Mutating a nanobody against a Rhizobium DUF4174 domain-containing protein

Target sequence: MLRSLFREFAGADDKLRDPCPSLASFRNRCNVLVLFEGSNDDRPIRQEEELLHHEKNLTDHDVTVLRVAGGGVFQLFEEPYELDADDIRRDLQGPSDDEFEMVLVGLDGMTKLRSHAPLPATVILGVLDKLPPSTS

Starting nanobody: QVQLQESGGGLVQAGGSLRLSCAASGNIFSLLLMGWYRQAPGKEREFVAAINWGGTTYYADSVKGRFTISRDNAKNTVYLQMNSLKPEDTAVYYCASIVSGYWGQGTQVTVSS

Predicted structure:
Amino acid sequence: MLRSLFREFAGADDKLRDPCPSLASFRNRCNVLVLFEGSNDDRPIRQEEELLHHEKNLTDHDVTVLRVAGGGVFQLFEEPYELDADDIRRDLQGPSDDEFEMVLVGLDGMTKLRSHAPLPATVILGVLDKLPPSTS
Amino acid sequence: QVQLQESGGGLVQAGGSLRLSCAASGNIFSLLLMGWYRQAPGKEREFVAAINWGGTTYYADSVKGRFTISRDNAKNTVYLQMNSLKPEDTAVYYCASIVSGYWGQGTQVTVSS
């Protein structure tokens, strides 16, 4: 039957293709903005302050902010998450504890943006816009 | 992956102008959001400007009104026009694919007083 050839690639194991298993609970629920926060560095504070001023826009884009600091994972304003910081660093190829990096993970678990410096909230959220038409 | 090559850096006097170029290649998703970062001696790397595929631009407050980012999608090239340069603009400027997190080797811009 010709139908079996159509299904060959569709049988891929979703577990083998999961780009970020440590954040699987967010899959298809929200976009996740991960801040890898180093010590002795003002970039985490600057990024957090920028995000604080745009809380409504974050909510409107279904964005959850996670701070990965040392051995813990925290919300921007709330209590710690029961998530593993080292697993998140592994899955997202995060930096050492002394570096700042920001990673936006989309609904599909794929990385949409990565920056080693704070960005305006409008840049971060603008990435969630649909792709332009395929024209050159 | 993505490849990025900056050019156009140099020495310029305060009040002067300089135009940086970034030749880029990679898959179209990596090129959707391009930008410039800079790092001055003794400081952390900071955002300067970004431009998406459709031409929407973003700027750090410190450069608004003085710097203009643009792109030529046919040439896969991103430009940074820097006007009214100040000594505090002295830095290594890095072209970046903000979607993929890759950046180039950088080009030195030095603004003398």
């Amino acid at each position: 039957m010709l139908r079996s050839l159509f299904r060959e690639f569709a049988g891929a194991d979703d577990k083998l293709r999961d780009p970020c298993p440590s954040l699987a609970s967010f899959r298809n629920r929200c976009n996740v903005l991960v801040l890898f926060e180093g010590s002795n560095d003002d970039r985490p504070i600057r990024q957090e302050e920028e995000l604080l001023h745009h809380e409504k826009n974050l909510t409107d884009h279904d964005v959850t902010v996670l701070r990965v600091a040392g051995g813990g994972v925290f919300q921007l304003f709330e209590e710690p998450y029961e998530l593993d910081a080292d697993d998140i660093r592994r899955d997202l190829q995060g930096p050492s504890d002394d570096e700042f990096e920001m990673v936006l993970v989309g609904l599909d678990g794929m990385t949409k943006l990565r920056s080693h410096a704070p960005l305006p909230a409008t840049v971060i959220l603008g990435v969630l816009d649909k792709l332009p038409p395929s024209t050159s | 992956q993505v490849q990025l090559q900056e050019s156009g850096g140099g020495l310029v006097q305060a009040g002067g102008s300089l135009r940086l170029s970034c030749a880029a290649s990679g898959n179209i998703f990596s090129l959707l959001l391009m930008g410039w970062y800079r790092q001055a001696p003794g400081k952390e790397r900071e955002f300067v400007a970004a431009i998406n595929w459709g031409g929407t631009t973003y700027y750090a407050d410190s450069v608004k009104g003085r710097f203009t980012i643009s792109r030529d999608n046919a040439k896969n090239t991103v430009y940074l026009q820097m006007n009214s340069l100040k000594p505090e603009d002295t830095a290594v400027y890095y072209c970046a694919s903000i979607v993929s997190g890759y950046w180039g080797q950088g080009t030195q811009v030095t603004v003398s007083s």

The site on this DUF4174 protein runs from a strand (Lys112 to Ser115) through a loop (His116 to Pro120) into a helix and the tail beyond it. Numbering is sequential along each chain and follows no antibody scheme. In the binder's framework, Tyr37 hydrogen-bonds to target Ser115 and rests against Ala117 and Leu119, Phe47 covers target Leu119 and Pro120, and Trp103 meets target His116. Binder Glu44 forms a salt bridge with target Arg43, near the like-charged Asp41. From the binder's loops, Tyr58 reaches the helix and Ile98 the strand.

All structures and binding changes here are computed predictions, not measurements. Each candidate is built on and compared with the reference, the best design so far.

1. Ile98Glu replaces a CDR3 residue that lies against target Leu113 and shares a backbone hydrogen bond with Arg114. The binder bearing it is predicted to stick far worse than the reference, and is dropped. It has no reliable modelled pose. A likely reason is the cost of burying a charge beside a leucine.

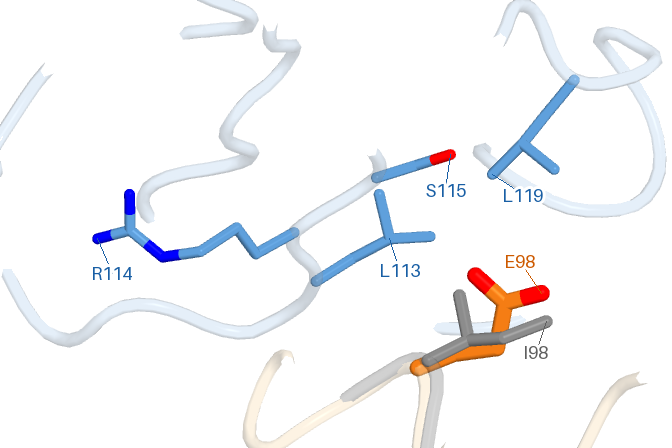
Ile98Glu laid onto the earlier pose near target Leu113, Arg114 and Leu119, with the old side chain gray, the new one orange and target residues blue. The close-ups each come from a single predicted structure, whose polar contacts are dashed; some don't hold up in repeat predictions, and the text doesn't count them.

2. Ile98Leu changes the same contact with the target strand. As I read the prediction, it is a gain for binding, and it enters the reference. Leu98 keeps the backbone bond to target Arg114 and leans on Leu119 instead of Leu113. Moving the side chain's branch point probably improves the hydrophobic fit.

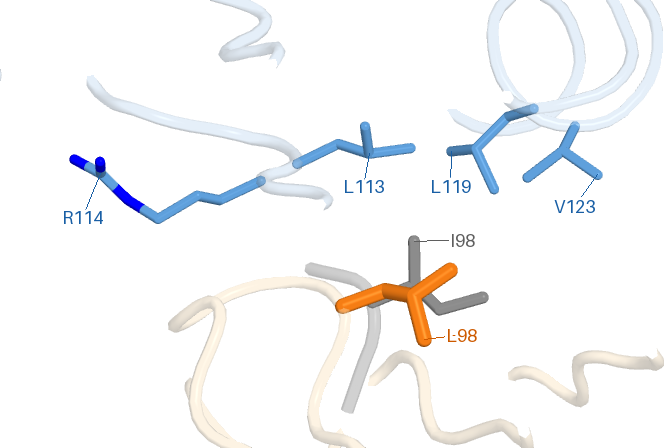
Ile98Leu with target Leu113, Arg114, Leu119 and Val123.

3. Phe29Glu alters a CDR1 residue with no lasting target contact. Applied to this binder, it yields tighter predicted binding and is carried forward. Glu29 makes no lasting contact either, so the contacts do not explain the gain.

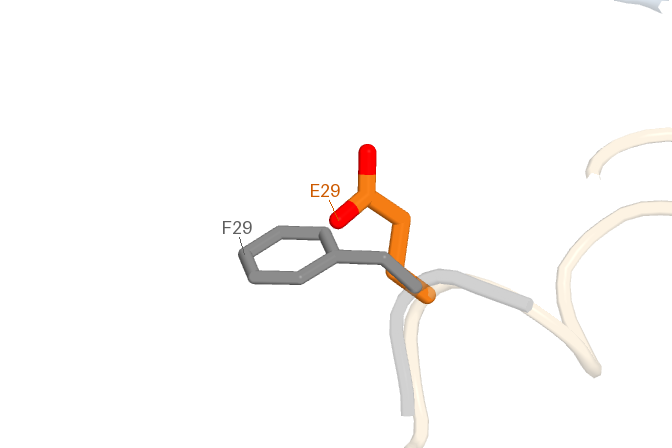
Phe29Glu, with no target residue close enough to draw.

4. Tyr59Phe removes a hydroxyl from a CDR2 residue that has no steady hold on the target. This binder is expected to stick about as well as the reference, which stays. Phe59 only grazes target Pro120, apparently too lightly to matter.

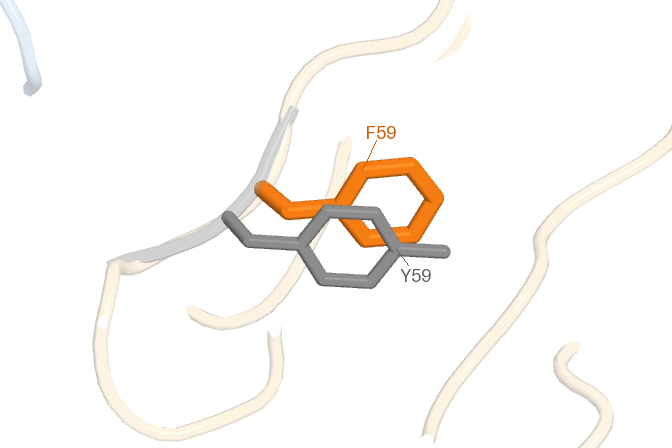
Tyr59Phe, with no target residue within drawing range.

5. Leu98Glu replaces the binder residue that touches target Leu119 and pairs with the Arg114 backbone. I read the computed result as a large loss for binding, so Leu98 stays. Again no dependable pose emerges, consistent with this position needing a nonpolar side chain.

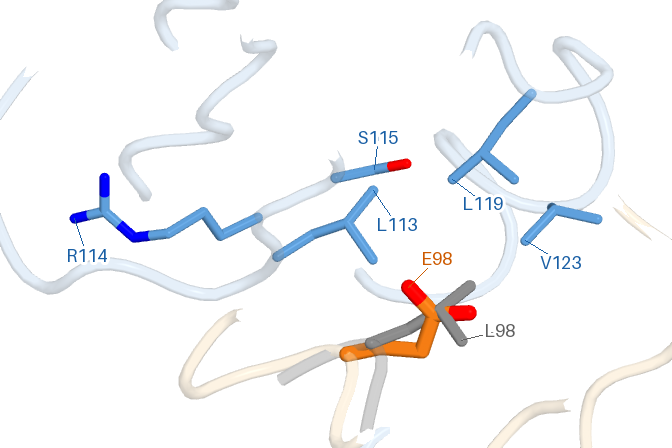
Leu98Glu with target Leu113, Arg114 and Leu119.

6. Ser100Arg/Gly101Asn changes two CDR3 residues that brush target Arg114, the glycine also brushing His116. The pair yields a far looser binder in the prediction and is discarded. The complex cannot be placed with confidence. Repulsion from target Arg114 or crowding at binder position 101 could be responsible, but the effects are not separated.

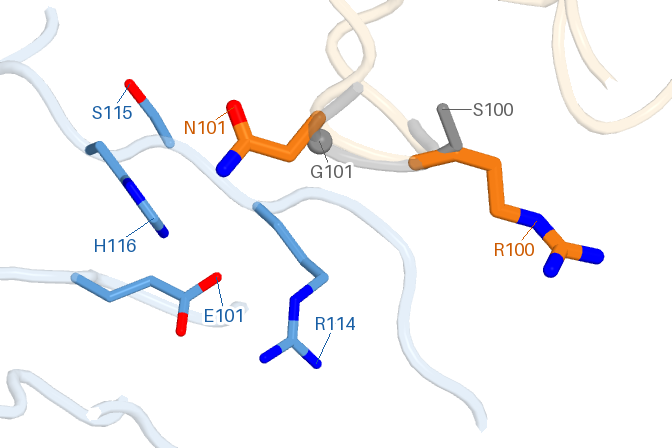
Ser100Arg/Gly101Asn with target Glu101, Arg114 and His116.

7. Gly101Asp changes only the glycine beside target Arg114 and His116. The binder bearing it is modelled as sticking far worse, and the reference stands. Asp101 presses against target Arg114 but also approaches the target's own Glu101, suggesting charge repulsion. Binder Arg45 moves away from target Arg43, so the pose may shift.

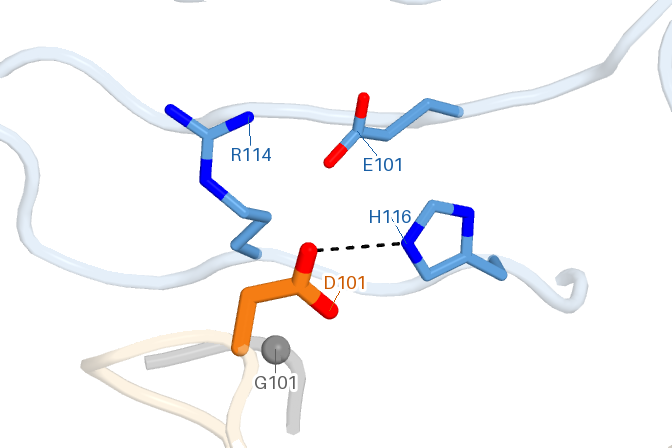
Gly101Asp with target Glu101, Arg114 and His116.

8. Gly101Glu puts a longer acid at the same lightly touching position. The way I see it, this is a large predicted loss, and it is not kept. The side chain contacts target Arg114 and hydrogen-bonds to His116, yet sits near target Glu101, while binder Arg45 again leaves target Arg43. The added bond seemingly cannot offset the charge or bulk.

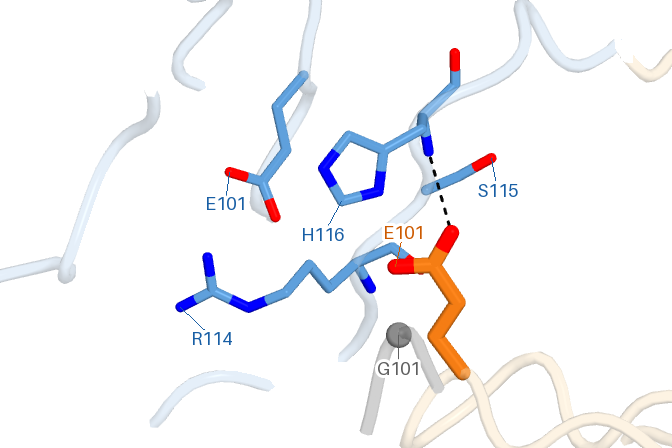
Gly101Glu with target Glu101, Arg114, Ser115 and His116.

9. Leu98Pro/Gly101Thr replaces both the leucine engaging target Arg114 and Leu119 and the glycine skimming Arg114 and His116. Together they yield much looser computed binding and are dropped. No trustworthy pose results. Proline lacks a backbone NH and may disrupt pairing with the strand, though threonine could also be at fault.

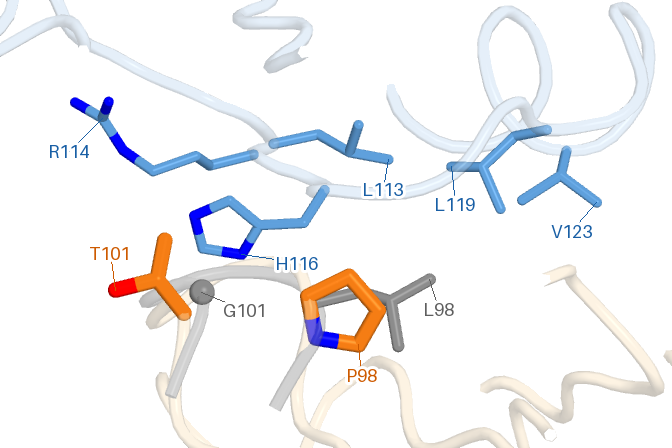
Leu98Pro/Gly101Thr with target Leu113, Arg114, His116 and Leu119.

10. Tyr59Glu puts a charge at a binder position without a regular target partner. This candidate is predicted to stick about as well as the reference, so Tyr59 remains. Glu59 finds no partner either, which probably explains why such different side chains are tolerated.

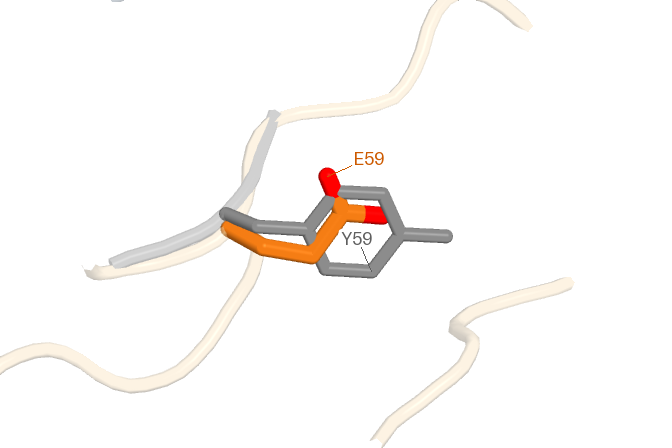
Tyr59Glu, with no target residue near enough to show.

11. Gly101His places a ring where the binder's glycine lightly meets target Arg114 and His116. I take the prediction as a large loss for binding, and glycine stays. His101 lies against target Arg114 and hydrogen-bonds to it, while binder Arg45 parts from target Arg43. Since a mostly neutral residue fares as poorly as the acids, charge cannot be the whole explanation. The loop probably needs glycine's small size or backbone freedom.

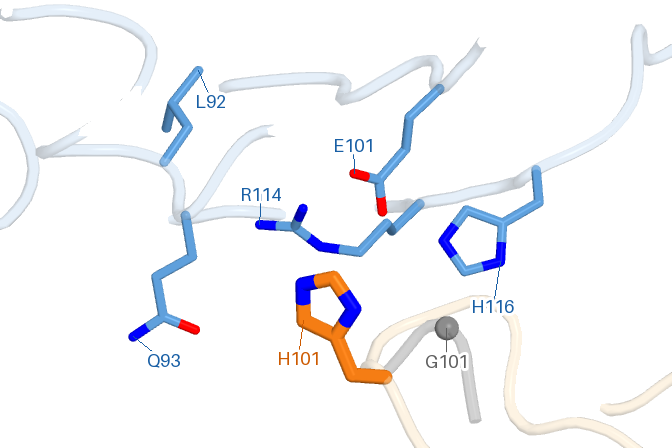
Gly101His with target Leu92, Gln93, Glu101, Arg114 and His116.

12. Val99Thr alters a CDR3 residue that skims target Thr111 through Arg114. It yields a binder computed to be roughly equivalent to the reference, which is retained. Thr99 still brushes target Lys112 through Arg114. Such light contact apparently tolerates a hydroxyl in place of a methyl.

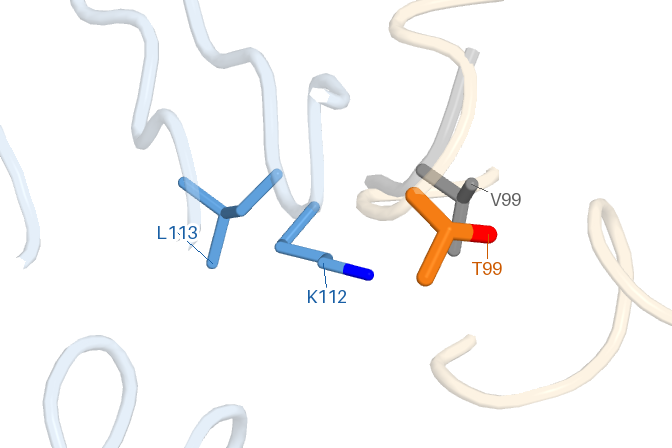
Val99Thr with target Lys112 and Leu113.

13. Val99Ile adds one carbon to that valine beside target Thr111 through Arg114. The binder bearing it is predicted to stick better and becomes the reference. Ile99 makes the same glancing contacts, but binder Leu98 now also rests on target Leu113. The benefit may therefore be indirect, through better seating of a neighbour.

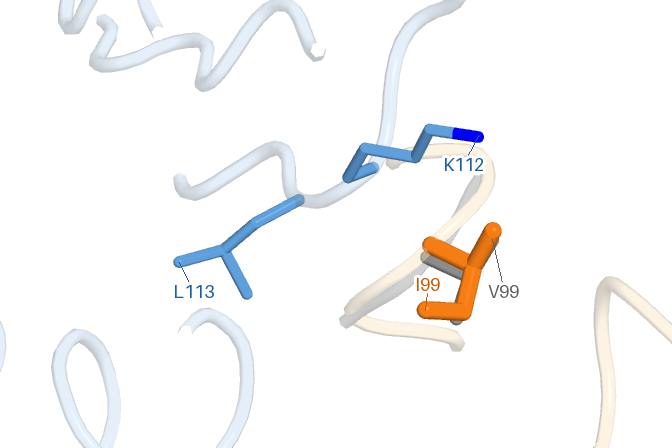
Val99Ile with target Lys112 and Leu113.

14. Glu29Tyr/Asn52Met changes a CDR1 residue without steady contacts and a CDR2 residue that grazes target Lys130. To my eye the pair is a predicted gain for binding, and both are carried forward. Tyr29 lies along target Leu131 through Ser134 and hydrogen-bonds to the Pro132 backbone, while Met52 meets target Val127. Binder Leu32 also gains target Leu131 and Pro132, and binder Ile99 gains Leu131. A broader, largely hydrophobic interface is the likely cause, although neither mutation can be credited alone.

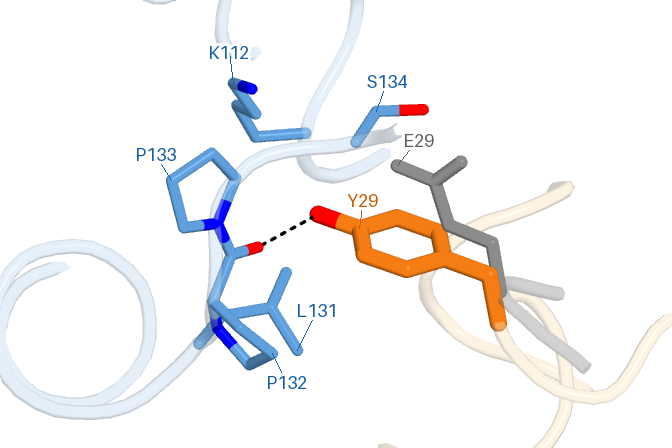
Glu29Tyr with target Leu131, Pro132, Pro133 and Ser134.

15. Tyr58His shrinks the CDR2 ring resting on target Thr122 and Val123. This binder is expected to stick far worse than the reference and is set aside. His58 keeps both contacts and adds a hydrogen bond to Thr122. Elsewhere, binder Met52 gains target Leu131, but binder Tyr29 loses target Pro133. The contacts hardly explain so large a drop; perhaps the smaller, more polar ring covers the helix less well.

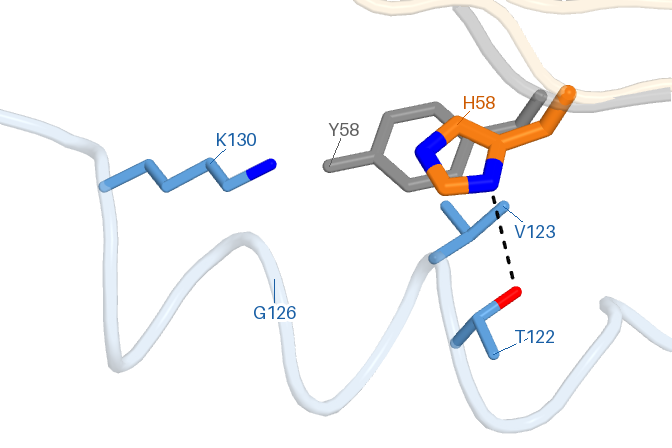
Tyr58His with target Thr122, Val123, Gly126 and Lys130.

16. Tyr58Pro removes the aromatic ring from the same contact with target Thr122 and Val123. It yields a far looser binder in the model, so Tyr58 stays. Pro58 touches only Val123. Binder Trp53 picks up target Pro132, but binder Tyr29 loses its hydrogen bond and its contacts with Pro132 and Pro133. As with histidine, losing tyrosine seems to disturb the interface as far away as the tail.

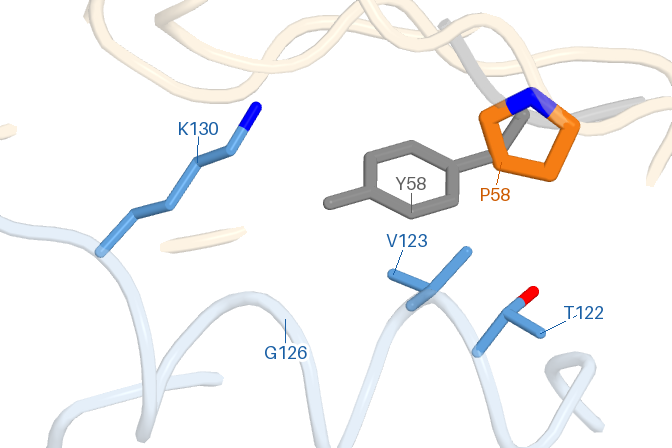
Tyr58Pro with target Thr122, Val123, Gly126 and Lys130.

The best design overall is candidate 14: QVQLQESGGGLVQAGGSLRLSCAASGNIYSLLLMGWYRQAPGKEREFVAAIMWGGTTYYADSVKGRFTISRDNAKNTVYLQMNSLKPEDTAVYYCASLISGYWGQGTQVTVSS

It differs from the start by Phe29Tyr/Asn52Met/Ile98Leu/Val99Ile and is predicted to bind far better, with a confidently modelled interface.

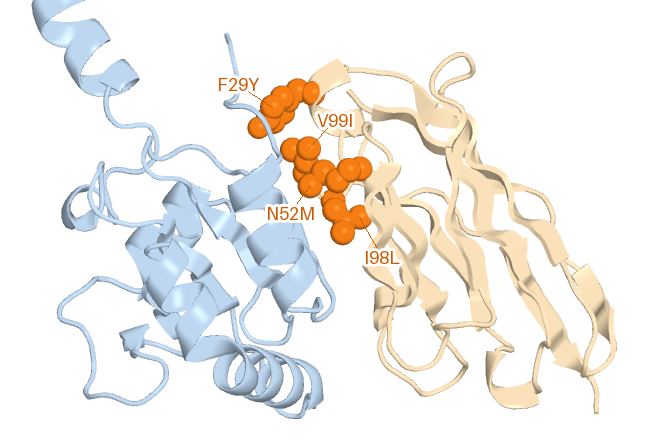
The final complex, with the target pale blue, the binder pale orange and side chains that differ from the start as orange spheres.

For this target, the predictions favor a mostly hydrophobic binder surface stretching from strand to tail. At the strand, they favor leucine at binder position 98, backbone-bonded to target Arg114, followed by isoleucine at 99 and glycine at 101. At the helix they favor binder Tyr58, with the Tyr29 and Met52 pair extending coverage to target Val127 and the tail. Binder Tyr37, Glu44, Phe47 and Trp103 supply framework contacts, and Thr56 hydrogen-bonds to target Lys130, but none of these is tested by mutation. Binder position 59 tolerates both replacements tried.

The predictions argue against an acid at binder position 98, an added side chain at 101, and histidine or proline at 58. At positions 58 and 101, even a new hydrogen bond does not make up for losing the original residue.